Engineer: The target is an iron-sulfur cluster assembly protein from Chitinophaga: MATTFTAPLQLTDNAAAVVKQLLQGDVEAPYLRIGVKGGGCSGMGYMLGFDALREDDDLFEIAGIPVIIKKAHGMYLVGLEVDYQDQDDVRGFVFRKPE

The starting binder is a nanobody: EVQLVESGGGVVQPGGSLRLSCAASGFAIRDARMYWYRQAAGIERELIASISHRGIKKYVKSVKGRFTISRDNSENTMYLQMNSLRAEDTGLYYCAKKVLWLDVGPGAKFETTAYWGQGTLVTVSS

In silico complex, binder last:
């Protein structure tokens, strides 16, 4: 069930395109989970994966991607930008807080 | 909160049939690739069948043509129909759900978290 609320984060066009391509393949579930882990002295880390909708999730549509975010994680993701870089020596998802 | 509960195991004679169930809670089964594994005594768990979120079914050679994986999204339950059972099918049968994580940064790695049920016993004997 998609929400009409403003999503807490953004996906760049590059990130969305990569996720859409991956979702066409052999993934565990059709939702992109974005969340946080850690939070000790070294700080908070971000994570993403493919998972099924759970009862403690909010569901968003972001750049045409069904994205699930655990309710408890939402506040930590506000203002986050998820990008994908594919340059000669750098390849992967990156997380940024634009100013 | 993710929980899987298998049922439907029992004792049958060779050539017989059983239908196993895997009741899921804490997530919508229609959205997950689901797995059946089995474990005979003294052997590691063996993947035997899977069904993708798109409904694509896969089987290992030893059960193909005899076992059918399916799911009922309204009941949030997966099934394994086992026909033409053999003595070597004896074992503890588990269902599983997995999450695939994408590591962030250079040299992205994939990691998998697996959720298991407690298993249901199938015994095939004369």
């Amino acid at each position: 069930m998609a929400t009409t609320f403003t999503a807490p984060l953004q996906l760049t066009d590059n990130a969305a395109a990569v996720v859409k391509q991956l979702l066409q393949g052999d993934v565990e579930a059709p939702y992109l989970r974005i969340g946080v882990k850690g939070g000790g002295c070294s700080g908070m880390g971000y994570m993403l994966g493919f998972d099924a909708l759970r009862e403690d999730d909010d569901l968003f549509e972001i750049a045409g991607i069904p994205v699930i975010i655990k309710k408890a994680h939402g506040m930590y993701l506000v203002g986050l930008e998820v990008d994908y870089q594919d340059q000669d020596d750098v390849r992967g998802f990156v997380f940024r807080k634009p100013e | 909160e993710v929980q899987l509960v298998e049922s439907g195991g029992g004792v049958v004679q060779p050539g017989g049939s059983l239908r196993l169930s895997c009741a899921a809670s804490g997530f919508a089964i229609r959205d997950a690739r689901m797995y059946w594994y089995r474990q005979a005594a003294g052997i590691e768990r063996e993947l035997i069948a899977s069904i993708s979120h798109r409904g694509i079914k896969k089987y290992v050679k030893s059960v193909k043509g005899r076992f059918t994986i399916s799911r009922d999204n309204s009941e949030n339950t997966m099934y394994l129909q086992m026909n033409s059972l053999r003595a070597e099918d004896t074992g503890l049968y588990y269902c599983a759900k997995k999450v695939l994580w994408l590591d962030v940064g250079p040299g992205a790695k994939f990691e998998t978290t697996a959720y298991w049920g407690q298993g249901t016993l199938v015994t095939v004997s004369s």

Where does it sit?

Analyst: Its CDR1 and CDR2 loops meet the target loop around Glu28, while CDR3 runs along the target strand from Met47 to Asp51. Numbering is sequential along each chain. Every structure and outcome here is computed, not measured. Each step is compared with the template, the best design so far.

Engineer: Binder His53, in CDR2, rests against target Val27, Ala29 and Pro30. Does H53M improve or worsen binding?

Analyst: Neither; the prediction looks neutral, so the template stays. Methionine adds contact with target Glu28, but binder Arg54 loses its hydrogen bonds to the target backbone at Leu23 and Gly25, perhaps cancelling the gain.

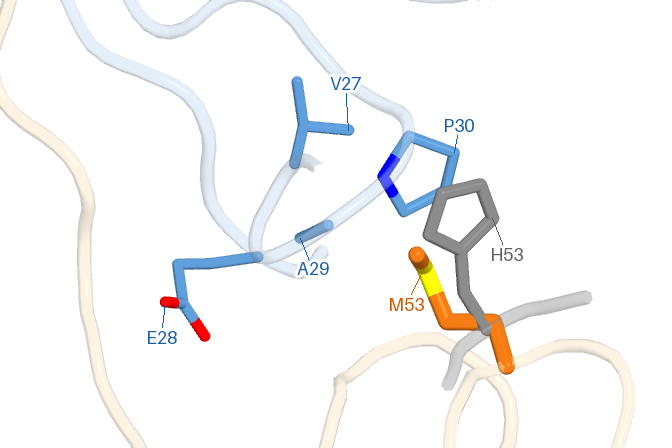
H53M, with the old side chain gray, the new one orange, and target Val27, Glu28, Ala29 and Pro30 blue. These views use one predicted model apiece and draw its polar contacts as dashes; the description keeps to bonds found in a majority of the models.

Engineer: Binder Val99, in CDR3, lies against target Asp51. Is complex formation favoured or disfavoured by V99L?

Analyst: Disfavoured, as modelled. Leucine still meets Asp51, but binder Trp101 and Leu102 lose packing against target Gly49 and Leu48 respectively. New contacts elsewhere do not compensate. The longer side chain may displace its neighbours.

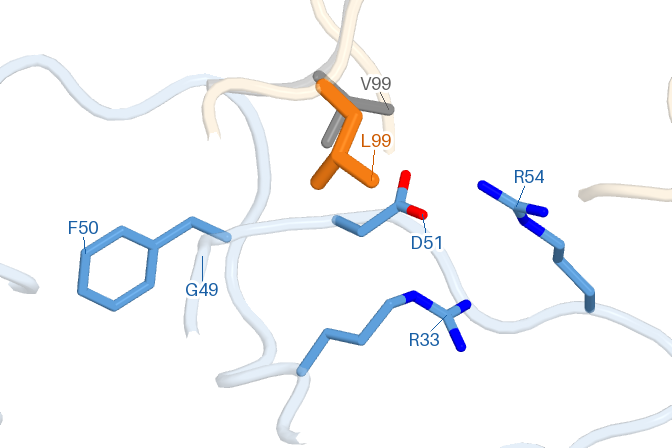
V99L beside target Arg33, Gly49, Phe50, Asp51 and Arg54.

Engineer: How does V99A, trimming that same valine, affect recognition?

Analyst: Predicted recognition suffers badly. The binder cannot be placed reliably, so there are no contacts to interpret. Alanine may be too small to support this part of CDR3.

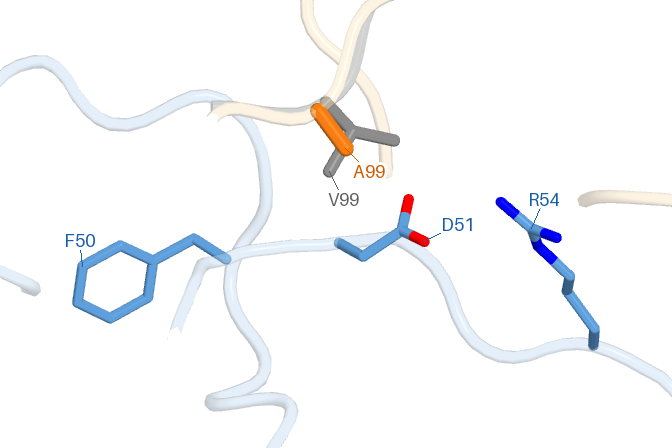
V99A with target Phe50, Asp51 and Arg54.

Engineer: Back at the binder histidine on the target loop, how would H53Y change engagement?

Analyst: It strengthens predicted engagement and enters the template. Tyrosine covers target Val27 through Pro30, including Glu28. Methionine reaches those too, but the aromatic ring seems to fit without costing binder Arg54 its hydrogen bonds.

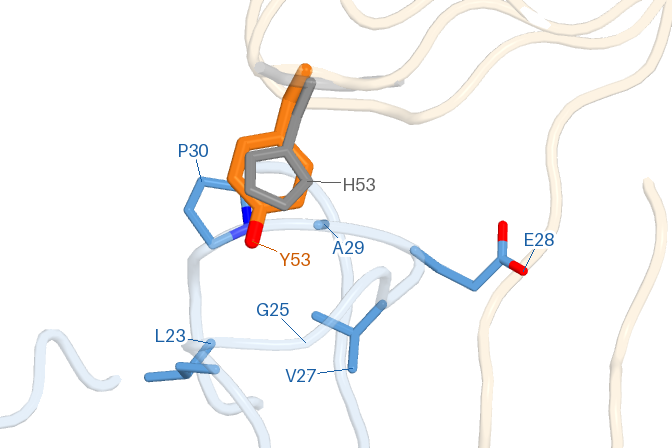
H53Y with target Leu23, Gly25 and Val27 through Pro30.

Engineer: Binder Ala28, in CDR1, grazes target Ala52 and Leu53. What does A28L do to binding?

Analyst: Nothing notable; predicted binding holds steady. Leucine makes the same glancing contacts, so its extra bulk apparently finds nothing to fill. Alanine stays.

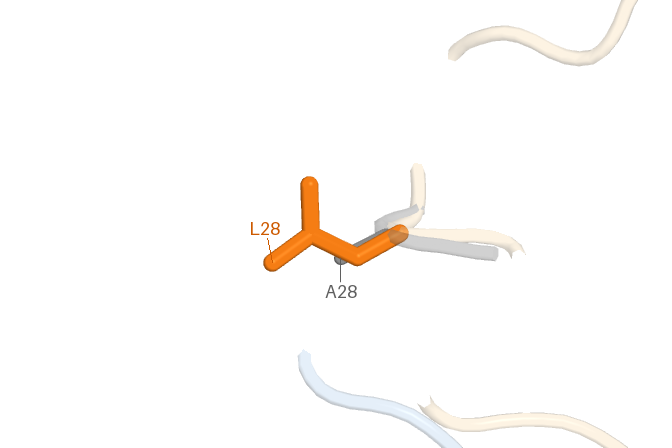
A28L, with no target residue near enough to draw.

Engineer: Binder Asp31, also in CDR1, sits against target Tyr31 and Ala52. How would D31W change the interaction?

Analyst: It likely wouldn't, by the prediction, and is not kept. Tryptophan also reaches target Pro30, but covering more surface brings no evident benefit here.

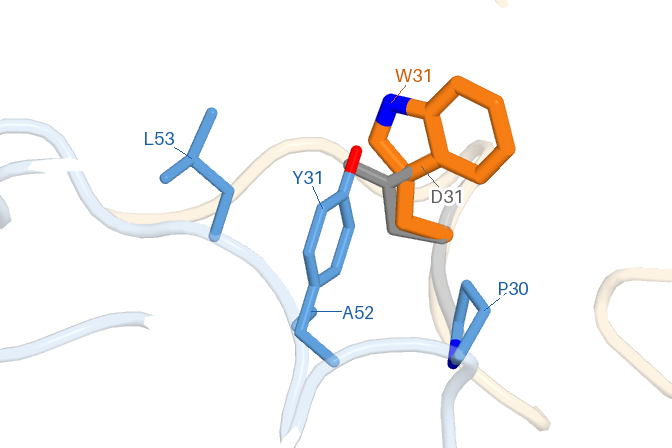
D31W beside target Pro30, Tyr31, Ala52 and Leu53.

Engineer: Binder Phe110, in CDR3, has no consistent target contact. Does F110P improve or worsen binding?

Analyst: It improves predicted binding and joins the template. Proline has no consistent contact either. Binder Arg33 gains a salt bridge to target Glu28, while binder Leu100 loses its backbone hydrogen bond to target Phe50 and binder Val104 leaves target Phe93. Proline restricts the backbone, so it may act through loop shape.

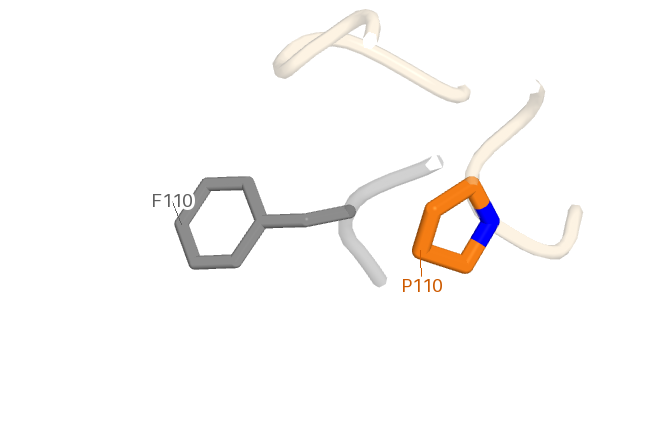
F110P, with no target residue within drawing distance.

Engineer: Binder Glu111, next along, forms a salt bridge with target Lys37. Is complex formation favoured or disfavoured by E111D?

Analyst: Neither; modelled formation is about the same, and glutamate stays. The shorter aspartate only brushes Lys37, suggesting that this bridge contributes little.

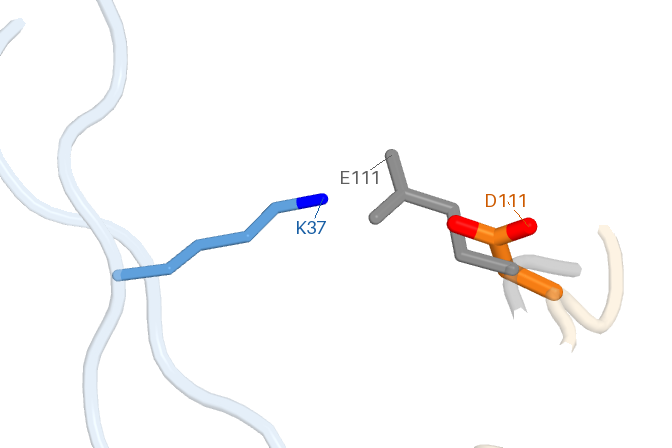
E111D beside target Lys37.

Engineer: Returning to binder Val99 against target Asp51, what is the effect of V99K on recognition?

Analyst: Recognition is predicted to suffer severely. Lysine still contacts Asp51, but brings its positive charge near target Arg54, and binder Arg33 loses its bridge to target Glu28. Repulsion probably compounds a poor fit, since uncharged replacements also do worse than valine.

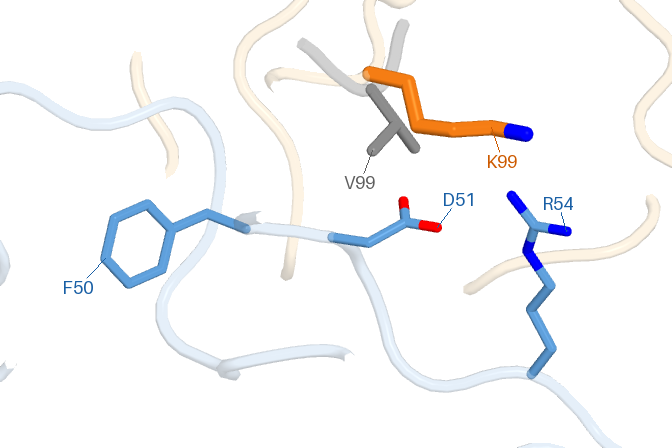
V99K with target Phe50, Asp51 and Arg54.

Engineer: Binder Asp103, in CDR3, leans on target Phe95. How would D103F change engagement?

Analyst: It leaves computed engagement essentially unchanged. Phenylalanine settles against target Met47 instead, apparently an even trade, and is not adopted.

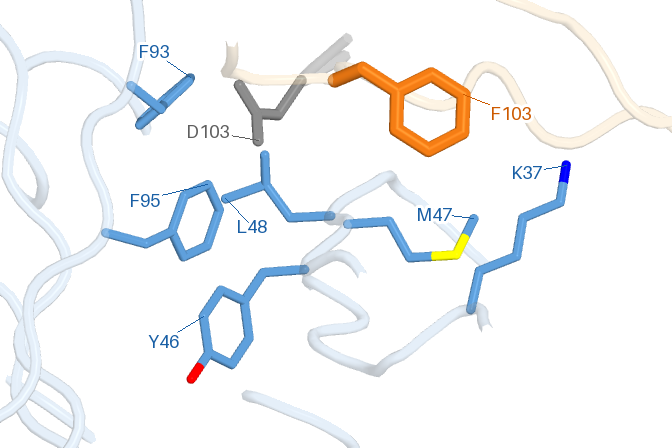
D103F among target Lys37, Tyr46, Met47, Leu48, Phe93 and Phe95.

Engineer: And what does D103M, replacing that aspartate beside target Phe95, do to binding?

Analyst: Predicted binding holds steady, as does the template. Methionine only skims target Phe93, so a flexible hydrophobic side chain seems to offer no advantage.

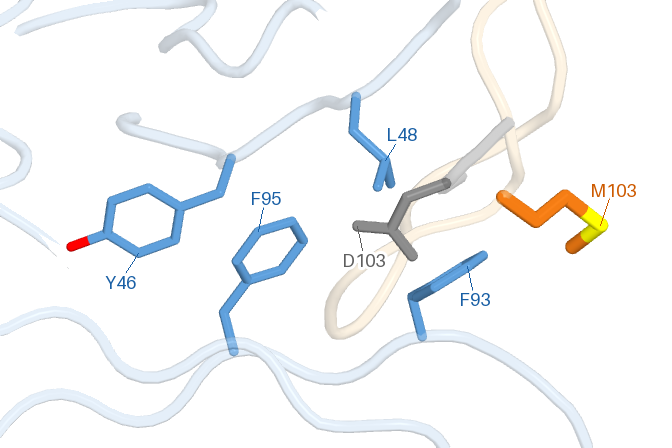
D103M with target Tyr46, Leu48, Phe93 and Phe95.

Engineer: Binder Gly26, in CDR1, lightly touches target Leu53, Arg54 and Glu55. How would G26N change the interaction?

Analyst: No real change is expected, so glycine stays. Asparagine makes only faint contact with target Arg54 and Glu55, consistent with a peripheral position.

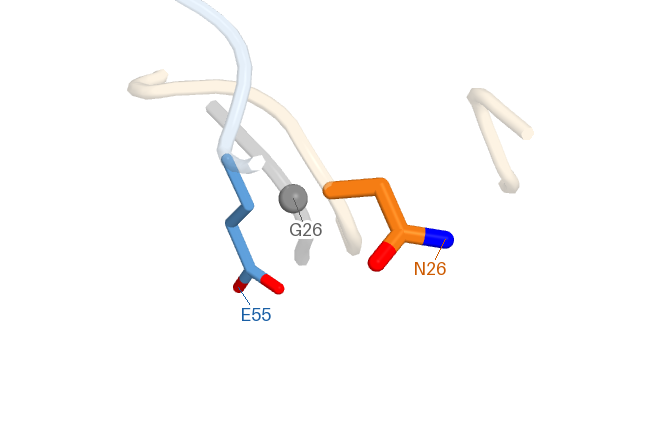
G26N beside target Glu55.

Engineer: Binder Lys58, in CDR2, has a salt bridge to target Asp26. Does K58D improve or worsen binding?

Analyst: Neither; it looks neutral in the prediction, and lysine remains. Aspartate has no lasting target contact. The lost bridge may be worth little because water competes for both charges.

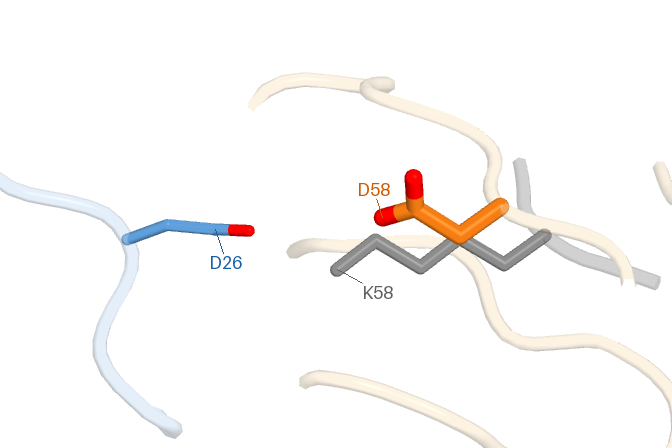
K58D beside target Asp26.

Engineer: Binder Trp101, in CDR3, lies across target Arg33, Met47, Leu48 and Gly49. Is complex formation favoured or disfavoured by W101V?

Analyst: Strongly disfavoured, as computed. Valine merely grazes target Lys37 and Met47 through Gly49, and the bridge from binder Arg33 to target Glu28 goes. Glycine has no side chain, so the strand probably offers a flat patch that suits a broad ring.

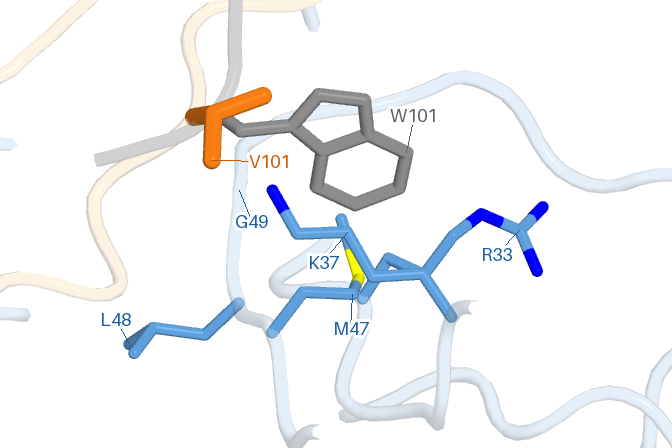
W101V with target Arg33, Lys37, Met47, Leu48 and Gly49.

Engineer: For the same tryptophan on that strand, how does W101N affect recognition?

Analyst: Predicted recognition suffers, though less than with valine. Asparagine scarcely reaches target Met47 through Gly49. Binder Val2 loses contact with target Arg54, and binder Glu111 its bridge to target Lys37. Binder Leu100 and Gly105 gain backbone hydrogen bonds to target Phe50 and Phe93 respectively, which may soften the loss of the ring.

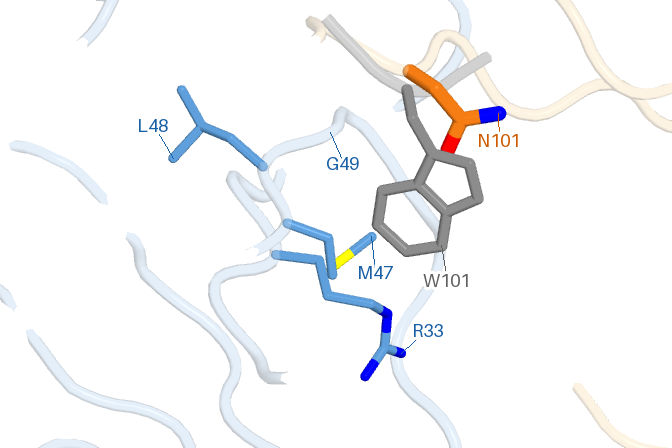
W101N with target Arg33, Met47, Leu48 and Gly49.

Engineer: The template still has Asp103 against target Phe95. How would D103I change engagement?

Analyst: It leaves modelled engagement about level and is not kept. Isoleucine contacts target Phe93 and Phe95 and makes a backbone hydrogen bond to target Leu48. These contacts don't explain the lack of gain.

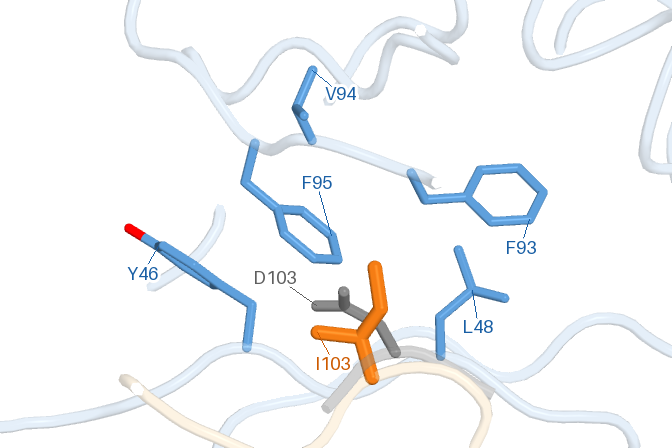
D103I with target Tyr46, Leu48, Phe93, Val94 and Phe95.

Engineer: What does D103P, at that same aspartate, do to binding?

Analyst: It strengthens predicted binding and is carried forward. Proline itself hardly touches target Phe93, but binder Val104 now meets target Leu48, and binder Gly105 forms a backbone hydrogen bond with Phe93. Since the other hydrophobic replacements are neutral, backbone restraint is the likelier cause.

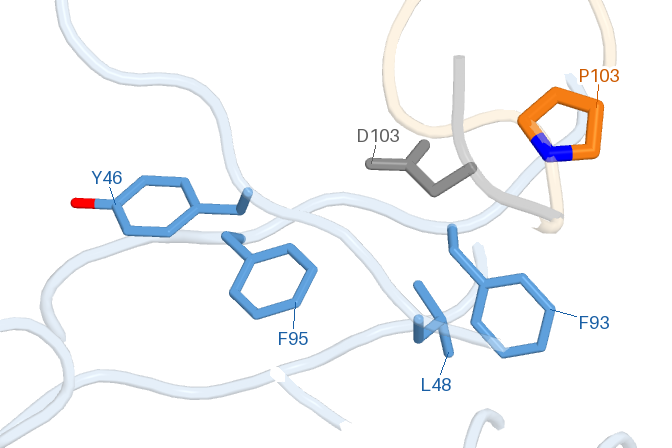
D103P with target Tyr46, Leu48, Phe93 and Phe95.

Engineer: Binder Phe27, in CDR1, rests on target Ala52. How would F27V change the interaction?

Analyst: It is not expected to, and phenylalanine stays. Valine touches target Ala52 and Arg54, while binder Asp31 picks up target Pro30. The ring appears dispensable here.

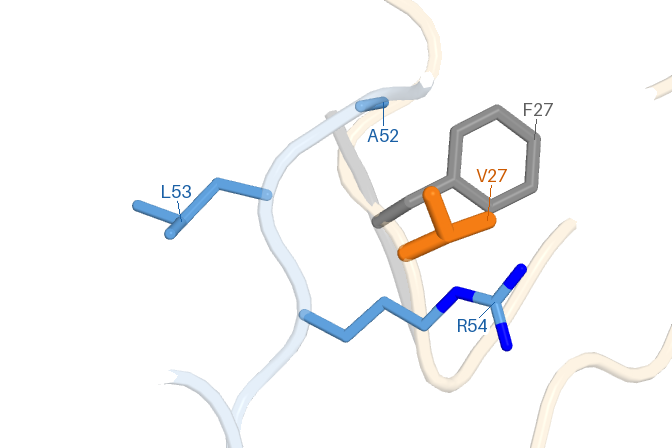
F27V beside target Ala52, Leu53 and Arg54.

Engineer: Binder Lys98, in CDR3, just brushes target Glu28. Does K98H improve or worsen binding?

Analyst: It worsens predicted binding. Histidine also brushes Glu28, but that target residue loses its bridge to binder Arg33 and its packing with binder Leu100. Binder Val104 shifts from target Leu48 to Phe93. Lysine's charge or flexibility may help organise its neighbours.

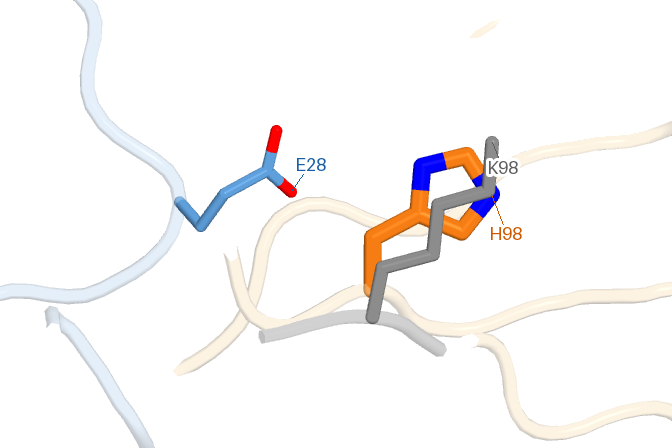
K98H beside target Glu28.

Engineer: Which design ranks highest overall?

Analyst: The one carrying H53Y, F110P and D103P, which ranks far above the start and has a confidently predicted interface: EVQLVESGGGVVQPGGSLRLSCAASGFAIRDARMYWYRQAAGIERELIASISYRGIKKYVKSVKGRFTISRDNSENTMYLQMNSLRAEDTGLYYCAKKVLWLPVGPGAKPETTAYWGQGTLVTVSS

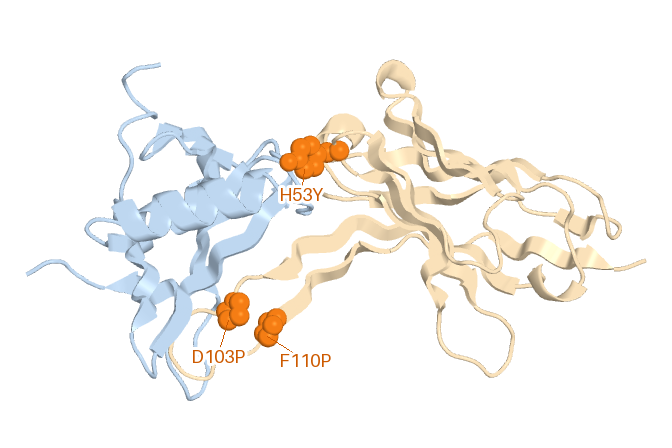
The whole final complex, with the target pale blue, the binder pale orange, and side chains that differ from the start as orange spheres.

Engineer: What does this target want from a binder?

Analyst: Along the target strand, the predictions favour a broad ring at binder position 101 and a compact, branched valine at 99, with binder Leu102 hydrogen bonding to the backbone of target Leu48. At the target loop, they favour tyrosine at binder 53 and lysine at 98, with binder Arg33, Tyr35 and Leu100 gathered around target Glu28. They also favour prolines at binder 103 and 110, probably to shape CDR3.

Extra bulk at binder 26, 28 or 31 brings no clear predicted gain, and the salt bridges from binder Lys58 and Glu111 each seem expendable. The changes to avoid, on these predictions, are shrinking binder Trp101, swapping Lys98 for histidine, and resizing Val99 or giving it a positive charge near target Arg54.